A long, oily protein surface edged with charges poses a particular chemical problem: a binder must cover the hydrocarbon closely without stranding charged groups away from water. Our example was a largely helical HTH marR-type domain-containing protein from Gammaproteobacteria. Every reported effect rested on the assessment of a predicted interface, so structures and outcomes alike were computed, not measured.

The target: MSHFDLTVSQFDVLTGIESLGDKATPKEVAKRLLVTKGNITSVTRRLLERGLIHQKSHALDKRSIILELTDSGKSLLANAKLAAKQFVAQQLAPFSQSDVDLVGNLMQQMRSHLNSKDFDFAVQGIVSQHTSEQMNLSSMDTPQ

The starting binder, of 77 residues: SKMDEKELKIFEDAIYIAKKLNKDNSEESEEKLIELIYKLAEKIEKESGSGSGSSKKGKAAIALALLFIVYKFFLDN

A model of the two together, with the target as the first chain:
């Protein structure tokens, strides 16, 4: 993503803001991207500094903010999406359209399987993490 | 076109899969990530009840190569 003038985290956040529209609070973006709210705060601060997003008050809760792409943010994201499409197309160029479709379907199924496993793992991990969070409240870092 | 949207979806799915596997595995290595991706693809093939064949192994290898490239090239930023 350095060749696209964006980090992967910045690309993910911009895409998430675009997808969520009027629901694009930092919490909802973090949930969509499987990252903490603290990580979203760091990335959004840099995107704000770059003029790629701006924030406005939430219509129903003035303490909450909504993130929106600026015109510059929309243009940069569109260019990054085009570059990502071209990158994948180059990697898949030797293969037929039917092979590309099957690869895409396989990857979608892999993503769905990981979401299903993540749900079951998260339920069991909530019990274990509840104990660990009580011991590690001062650290939001991943313990080693 | 439909192709443009498919490639973007593949790219986005590759990022998600690589991030999820990386997050879920505390001991990270290229070889371990490759192994987990291959095992996941095999599990999906078994669950769909599909017939055997080199074509399914070929598609898993393509998905693995894309995920490895995404992991190496993009997730280090």
């Amino acid at each position: 993503m350095s060749h696209f003038d964006l980090t992967v985290s910045q690309f993910d956040v911009l895409t998430g803001i675009e997808s969520l529209g009027d629901k694009a609070t930092p919490k909802e973006v973090a949930k969509r991207l499987l990252v903490t709210k603290g990580n979203i705060t760091s990335v959004t601060r840099r995107l704000l500094e770059r003029g790629l997003i701006h924030q406005k008050s939430h219509a129903l809760d003035k303490r909450s903010i909504i993130l929106e792409l600026t015109d510059s943010g929309k243009s940069l994201l569109a260019n990054a999406k085009l570059a990502a499409k071209q990158f994948v197309a180059q990697q898949l160029a030797p293969f037929s359209q039917s092979d590309v479709d099957l690869v895409g379907n396989l990857m979608q199924q892999m993503r769905s399987h990981l979401n299903s496993k993540d749900f079951d793992f998260a339920v069991q991990g909530i019990v274990s993490q509840h104990t660990s969070e009580q011991m590690n409240l001062s650290s939001m870092d991943t313990p080693q | 076109s439909k192709m443009d949207e498919k490639e973007l979806k593949i790219f986005e799915d590759a990022i998600y899969i690589a991030k999820k596997l990386n997050k879920d595995n505390s001991e990270e290595s290229e070889e371990k990530l490759i192994e987990l991706i291959y095992k996941l693809a095999e599990k999906i093939e078994k669950e769909s009840g599909s017939g055997s064949g080199s074509s399914k192994k070929g598609k898993a290898a393509i998905a693995l190569a894309l995920l490895f490239i995404v992991y190496k090239f993009f997730l280090d930023n």

The binder had three helices. A script chose its mutations, and each design was built on and compared with the best so far, which we will call the baseline.

## Design 1: position 63

We began with Ala63 to Leu in the binder's third helix, where alanine had grazed the target's Leu106 and Met107. The mutation was predicted to be binding-neutral. Leucine found no steady partner, so its extra carbons apparently covered nothing useful. The baseline stayed.

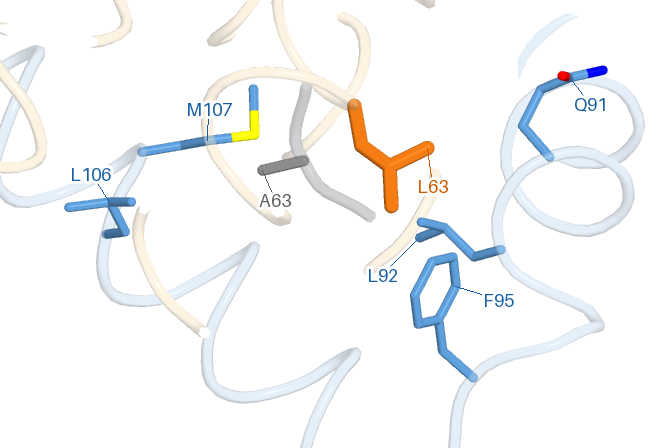
Ala63 to Leu near target Leu106 and Met107, with the old side chain gray, the new one orange and target residues blue. In every panel, a dashed line is a polar contact in that particular model; the discussion ignores those that don't recur across predictions.

## Design 2: positions 60 and 69

Next came Ala60 to Ile and Ile69 to Leu, both in the third helix. Ala60 had brushed the target's Leu106, while Ile69 had rested on its Phe87. The pair was likely an improvement and became the baseline.

Ile60 reached the target's Leu102 and Val103, Leu69 had no steady contact, and the binder's Leu75 gained target Val8. Covering more hydrocarbon at position 60 was a plausible reason, though neither mutation was tested alone.

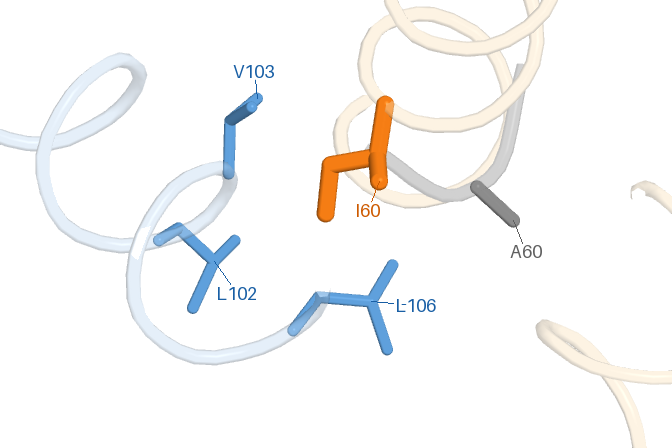
Ala60 to Ile, with target Leu102, Val103 and Leu106.

## Design 3: position 47

Glu47 to Lys reversed a charge in the second helix, where glutamate had just reached the target's His113. Against the baseline, it likely lost on binding and was dropped. Lysine held no steady contact, and so marginal an interaction did little to explain the loss.

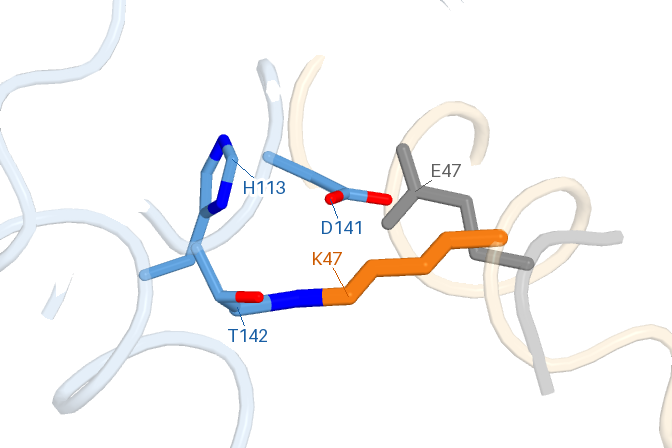
Glu47 to Lys, with target His113, Asp141 and Thr142.

## Design 4: positions 13, 43 and 77

This design combined Asp13 to Trp, Lys43 to Tyr and Asn77 to Trp. Asp13, in the first helix, had lain against target Met107 and formed a salt bridge with Arg111. Lys43 had skimmed target His113, and the terminal Asn77 had no regular partner.

The result was likely a far poorer binder, and we discarded it. The complex could not be modelled reliably. Losing the salt bridge may have mattered, but so may adding three bulky aromatics.

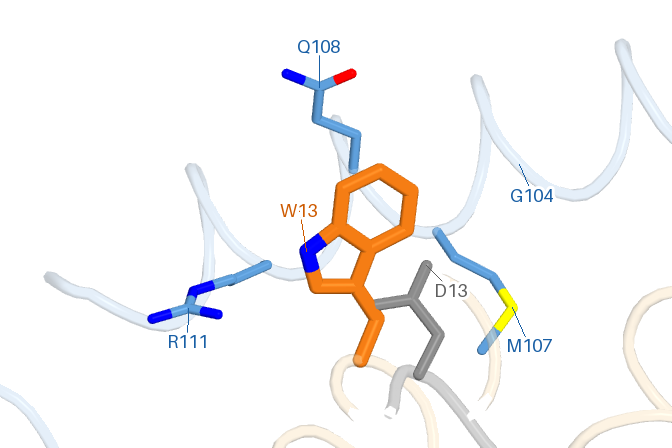
Asp13 to Trp, with target Met107, Gln108 and Arg111.

## Design 5: positions 8, 47 and 63

Here we had Leu8 to Ala, Glu47 to Asp and Ala63 to Arg. In the first helix, Leu8 had leaned on the target's Lys81 and Lys85. Glu47 had lightly touched target His113, and Ala63 its Leu92, Phe95 and Val103.

The set was a large predicted loss for binding and was rejected. No trustworthy arrangement emerged. Putting arginine's charge among oily residues was one suspect, and shortening Leu8 another.

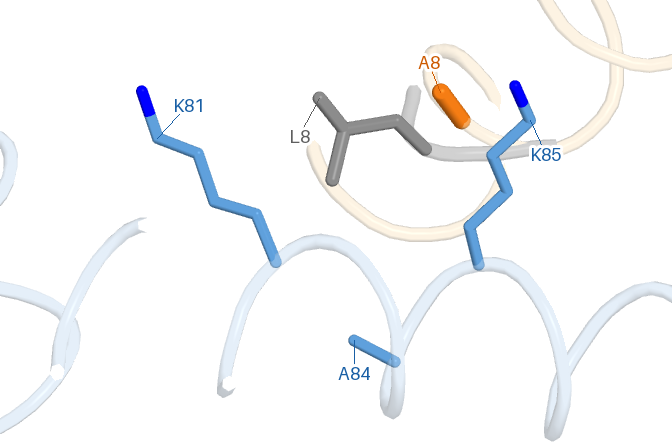
Leu8 to Ala, with target Lys81, Ala84 and Lys85.

## Design 6: positions 10, 13 and 71

The mutations were Ile10 to Tyr, Asp13 to Leu and Tyr71 to Ile. Ile10 had nestled against the target's Val88, Gly104 and Met107, Asp13 had paired with its Arg111, and Tyr71 had grazed its Val8.

This was likely a severe setback, so the baseline held. Again the binder's placement was uncertain. A glycine lets a neighboring helix come close, perhaps too close for tyrosine, and leucine could not replace aspartate's charge.

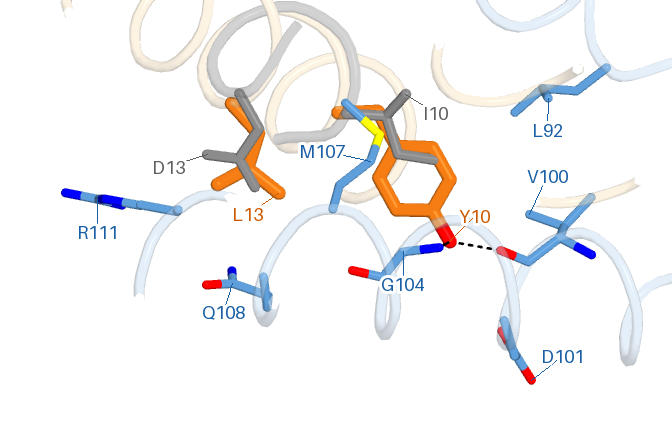
Ile10 to Tyr and Asp13 to Leu, with target Gly104, Met107 and Arg111.

## Design 7: positions 56, 60 and 63

Lys56 to Glu, Ile60 to Leu and Ala63 to Leu all fell in the third helix. Ile60 had covered the target's Leu102 and Val103, while Lys56 had brushed its Asp99, and Ala63 its Leu92, Phe95 and Val103.

Against the baseline, the trio likely lost on binding and was set aside. The binder shifted, Leu60 kept only target Val103, and neither Glu56 nor Leu63 held a partner. Since Leu63 alone had looked neutral earlier, suspicion fell on the altered shape at 60 or the new acid near target Asp99.

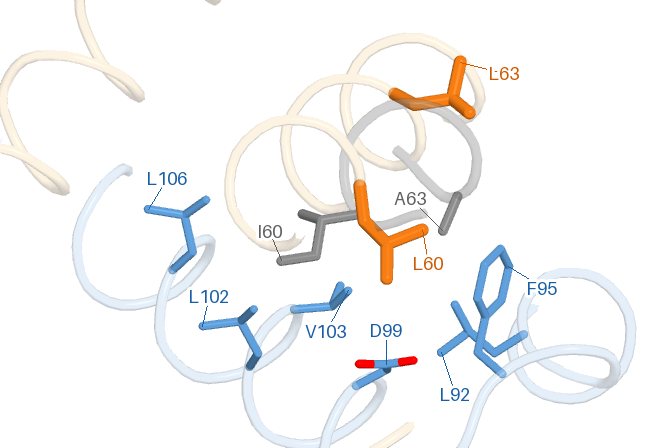
Ile60 to Leu and Ala63 to Leu, with target Phe95, Leu102 and Val103.

## Design 8: positions 8, 47 and 64

We then saw Leu8 to Pro, Glu47 to His and Leu64 to Val. Leu8 had lain along the target's Lys81 and Lys85, Glu47 at the edge of its His113, and Leu64 against its Leu106 and Met107.

This likely made a much poorer binder and was not kept. No dependable complex was predicted. Proline lacks the backbone hydrogen-bond donor a helix needs and may have distorted the first helix, though its effect was not isolated.

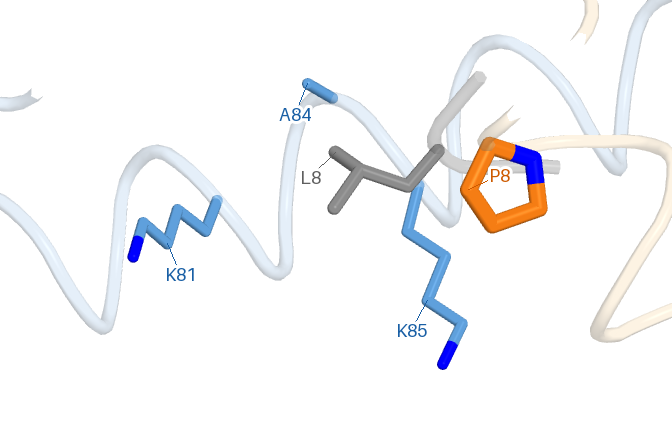
Leu8 to Pro, with target Lys81, Ala84 and Lys85.

## Design 9: positions 7, 74 and 75

This one joined Glu7 to Leu, Phe74 to Val and Leu75 to Val. Glu7 had stretched across the target's Lys85, Val88 and Ala89. At the end of the third helix, Phe74 had met target Phe4, Thr7 and Val8, and Leu75 had also met Val8.

The combination was a predicted loss for binding and was dropped. Leu7 kept the same neighbors, but Val74 retained only target Val8 and Val75 lost hold. The binder's Ile10 and Phe11 also lost target Met107 and Phe87, respectively. The valines may have been too short.

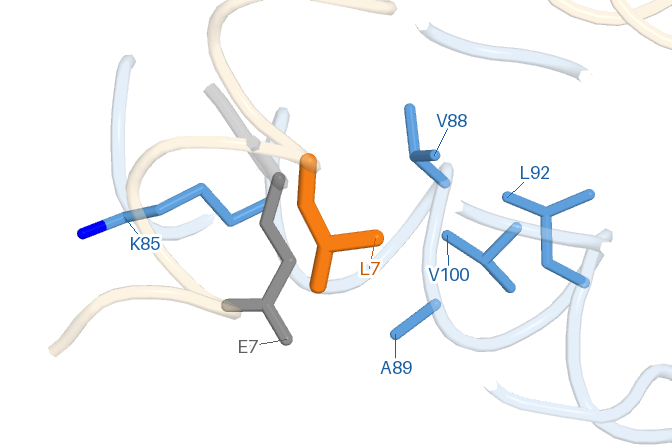
Glu7 to Leu, with target Lys85, Val88 and Ala89.

## Design 10: position 67

Leu67 to Ile moved a branch point in the third helix, where leucine had contacted the target's Gln91 and Met107. It was likely an improvement and gave us a new baseline.

Isoleucine lay against target Met107 and Met110, and the binder resettled. Its Phe73 gained target Phe87, its Phe11 lost target Phe4 and Phe87, and its Lys9 moved away from the like charge of target Arg111. The two isomers are similarly oily, so a better fit to the methionines seemed the probable cause.

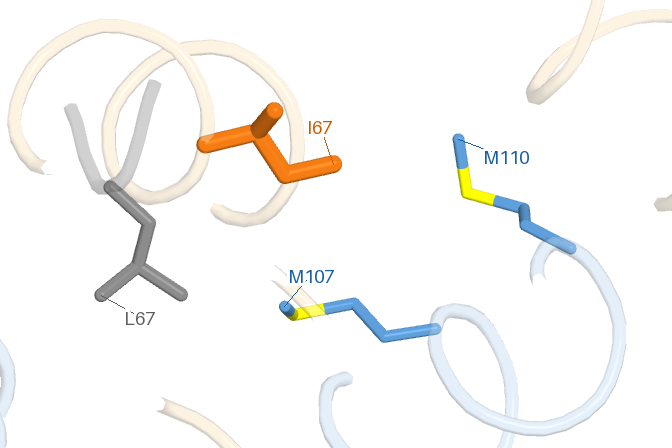
Leu67 to Ile, with target Met107 and Met110 and the old binder laid onto the new pose.

## Design 11: positions 15 and 44

Ile15 to Leu and Ile44 to Val came together. Ile15 had touched the target's Val8, and Ile44, in the second helix, its Leu106, Gln109, Met110 and His113. Against the baseline, they likely tied on binding and were not adopted. Both replacements kept their partners, suggesting some latitude in aliphatic shape here.

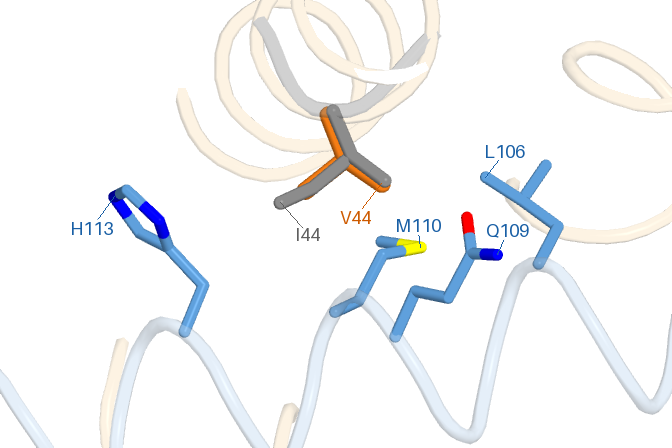
Ile44 to Val, with target Leu106, Gln109, Met110 and His113.

## Design 12: positions 60, 73 and 74

Next were Ile60 to Ala, Phe73 to Tyr and Phe74 to Ile. By now Ile60 only skimmed the target's Leu106, while both phenylalanines met its Phe87, and Phe74 also its Phe4.

The design was likely a far poorer binder and was rejected. Ala60 still skimmed target Leu106, but Tyr73 turned to target Val8, which Ile74 scarcely reached. Disrupting the aromatic cluster was a reasonable explanation, although the second helix also lost contacts with target Leu106 and Met110.

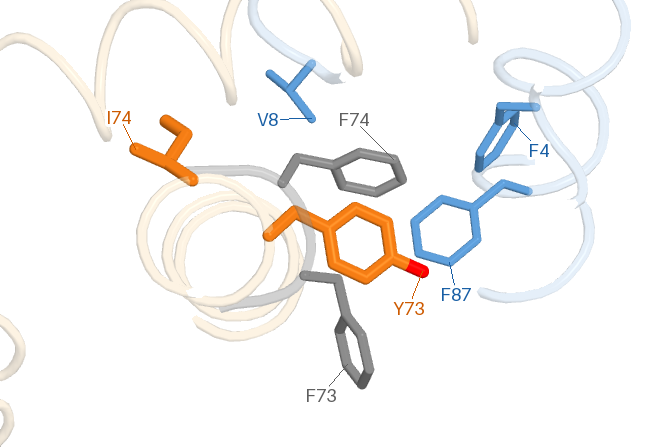
Phe73 to Tyr and Phe74 to Ile, with target Phe4, Val8 and Phe87 and the old binder laid onto the new pose.

## Design 13: positions 6, 8 and 59

Here the mutations were Lys6 to Arg, Leu8 to Met and Lys59 to Ile. Lys6 had formed a salt bridge with target Asp101, Leu8 had rested on its Lys81 and Lys85, and Lys59 on its Leu102, Val103 and Leu106.

The set was predicted to be binding-neutral, and the baseline stayed. Arg6 kept the bridge, hydrogen-bonded to target Gln97 and touched Val100. Met8 added target Phe11, while Ile59 traded target Leu106 for Asp99. The main chemistry survived, and the extra contacts brought no evident net benefit.

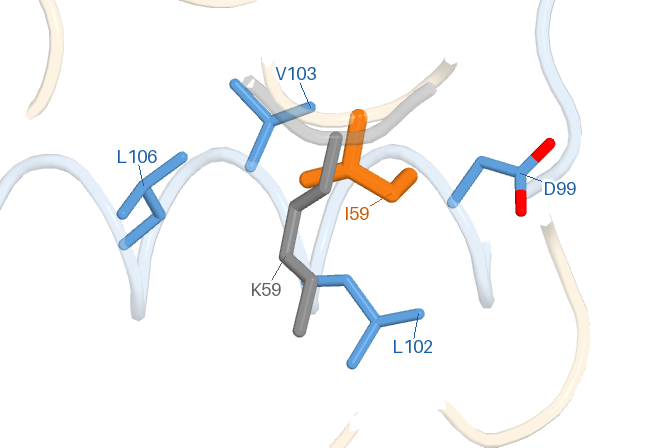
Lys59 to Ile, with target Asp99, Leu102, Val103 and Leu106.

## Design 14: positions 10, 16 and 45

This design carried Ile10 to Met, Tyr16 to Lys and Glu45 to Asp. Ile10 had sat against the target's Val88, Gly104 and Met107. Tyr16 had lain on target Arg111 and hydrogen-bonded to Asn115, and Glu45 had touched target Leu106.

It was likely a major setback and was discarded. The binder moved, with Met10 exchanging target Val88 for Leu92 and Val103. Lys16 bridged to target Asp12 but lost the hydrogen bond and remained beside the positive Arg111, while Asp45 lost contact. Any of these could have contributed.

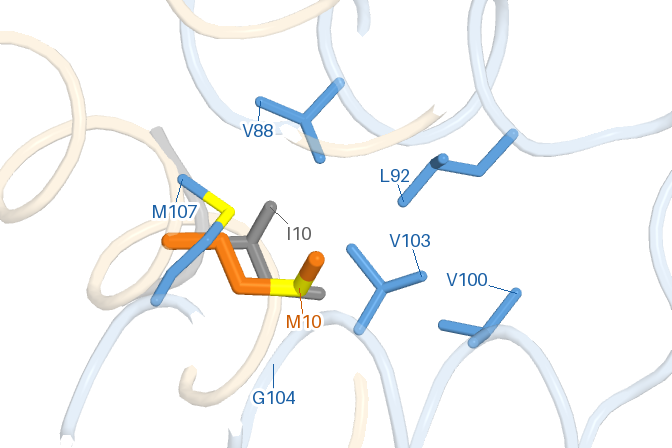
Ile10 to Met, with target Val88, Leu92, Val103, Gly104 and Met107.

## Design 15: positions 19, 45 and 77

Then came Lys19 to Tyr, Glu45 to Leu and Asn77 to Asp. In the first helix, Lys19 had bridged to the target's Asp12 and touched its Val35. Glu45 had rested on target Leu106, and Asn77 had no steady partner.

Against the baseline, this set likely won on binding, and all three were carried forward. Tyr19 lay against target Val35 and hydrogen-bonded to its backbone, Leu45 met target Leu106, and Asp77 stayed free. The binder's Asp24 also gained target Val123. Better matching of oily surfaces at 19 and 45 may have outweighed the lost salt bridge, but the credit could not be divided.

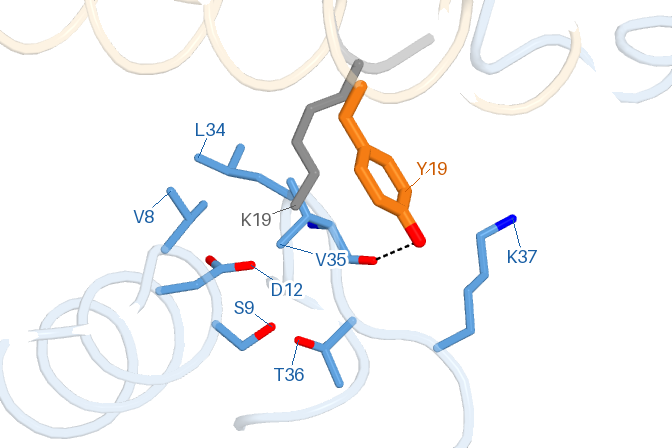
Lys19 to Tyr, with target Asp12, Leu34 and Val35.

## Design 16: position 11

Phe11 to Tyr added a hydroxyl to a first-helix ring that had contacted the target's Ala84 and Val88. The result was likely on par with the baseline and was not retained. Tyrosine kept target Ala84 and swapped Val88 for the target's own Phe11, apparently an even trade.

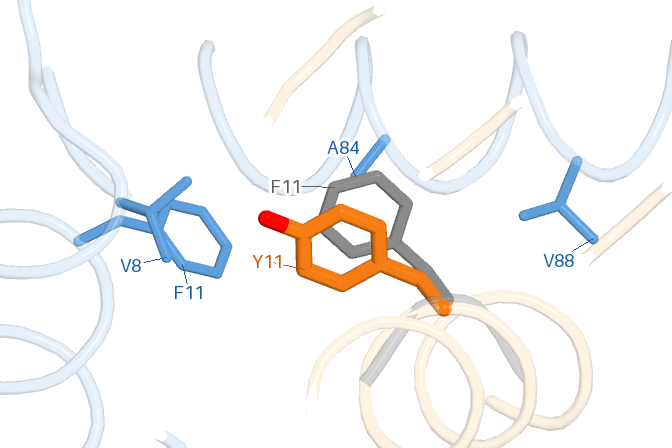
Phe11 to Tyr, with target Phe11, Ala84 and Val88.

## Design 17: positions 7, 19 and 67

This design grouped Glu7 to Ile, Tyr19 to Lys and Ile67 to Val. Glu7 had spanned the target's Lys85, Val88 and Ala89, Tyr19 had held its Val35, and Ile67 had met its Met107 and Met110.

They were a large predicted loss for binding and were dropped. Ile7 lost target Ala89, Lys19 returned to target Asp12, and Val67 only grazed target Met107. Valine's shorter reach, the missing backbone hydrogen bond and the removal of an acid near target Lys85 were all possible causes.

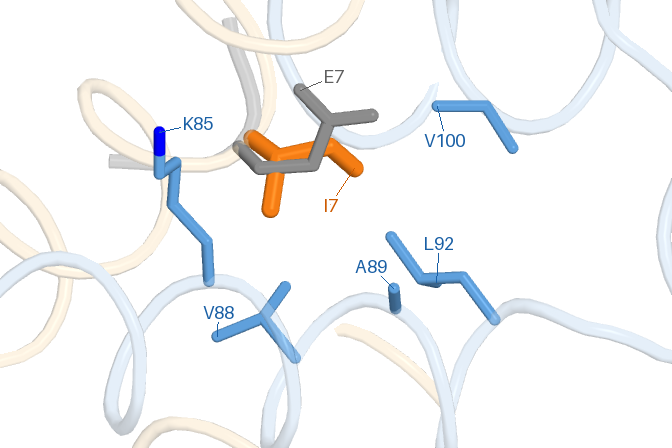
Glu7 to Ile, with target Lys85, Val88 and Ala89.

## Design 18: position 16

Tyr16 to Trp enlarged a ring that had lain among the target's Leu34, Arg111, Leu114 and Asn115, hydrogen-bonding to the last. It was likely a setback, so we kept tyrosine.

Tryptophan had the same neighbors but hydrogen-bonded to the backbone of target Leu34 instead, and the binder's Asp13 stopped nestling against target Arg111. As with lysine earlier, the bond to target Asn115 vanished, suggesting that tyrosine's hydroxyl was particularly well placed.

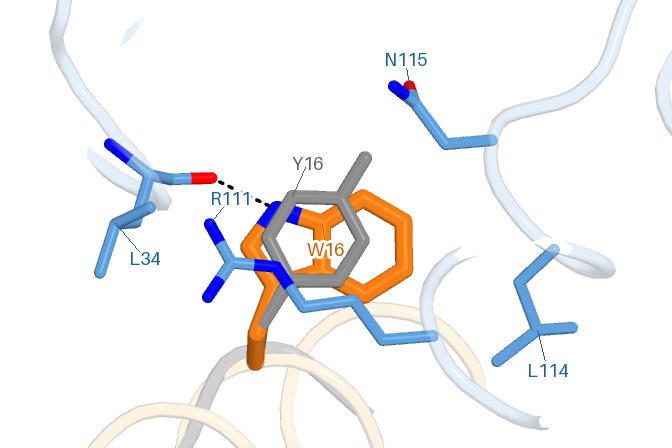
Tyr16 to Trp, with target Leu34, Arg111, Leu114 and Asn115.

## Design 19: positions 10, 41 and 62

Ile10 to Arg, Ala41 to Val and Ile62 to Met touched each helix once. Ile10 had contacted the target's Val88, Gly104 and Met107, Ala41 its Met110, and Ile62 its Phe95 and Val103.

Against the baseline, the set likely lost heavily on binding and was rejected. The prediction settled on no reliable complex. Arginine probably suited that close, oily site poorly, though the other mutations could also have interfered.

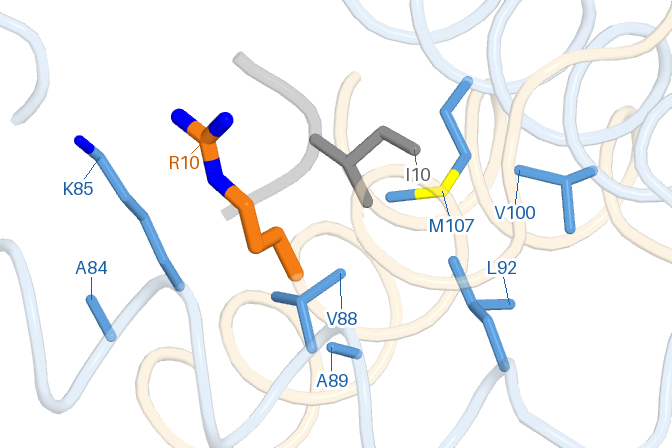
Ile10 to Arg, with target Val88, Leu92 and Met107 and the variant laid onto the earlier design's pose.

## What the target wanted

The best overall was design 15, carrying Lys19 to Tyr, Glu45 to Leu, Ala60 to Ile, Leu67 to Ile, Ile69 to Leu and Asn77 to Asp. It was predicted to bind far better than the start, with a confidently modelled interface.

Its sequence: SKMDEKELKIFEDAIYIAYKLNKDNSEESEEKLIELIYKLAEKILKESGSGSGSSKKGKIAIALALIFLVYKFFLDD

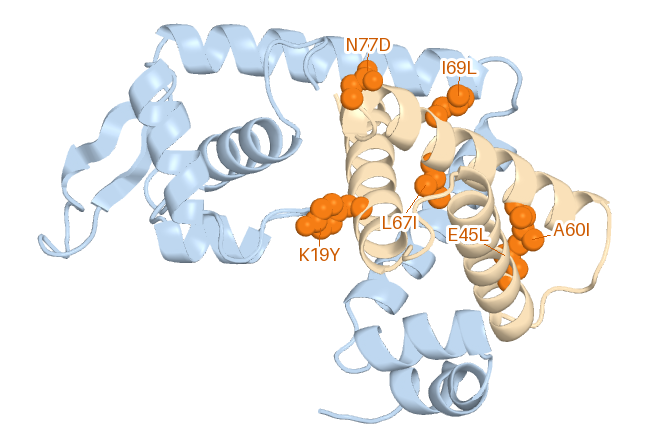
The final complex, with the target pale blue, the binder pale orange and side chains that differ from the start as orange spheres.

The predictions favored closely fitted aliphatic side chains over the target's central stretch, from Val88 to Leu114. Binder Ile10, Ile17, Leu40, Ile44, Leu45, Ile62, Leu66 and Ile67 carried that surface, with the clearest evidence for isoleucine at 67, against target Met107 and Met110. They also favored aromatics at the flanks: binder Phe73 and Phe74 by target Phe87, Tyr16 bonded to target Asn115, and Tyr19 at target Val35. Charge was best kept where it had a partner, as with binder Asp13 at target Arg111 and a basic residue at 6 facing target Asp101. Conservative swaps at binder positions 8, 11, 15 and 44 appeared tolerable.

The predictions disfavored tryptophan at binder position 16 and lysine at 47, each tested alone. On the weaker evidence of combined mutations, they also argued against replacing Ile10 or Asp13, shrinking the side chains at 67 or 74, and putting proline in a helix or arginine against the target's oily center.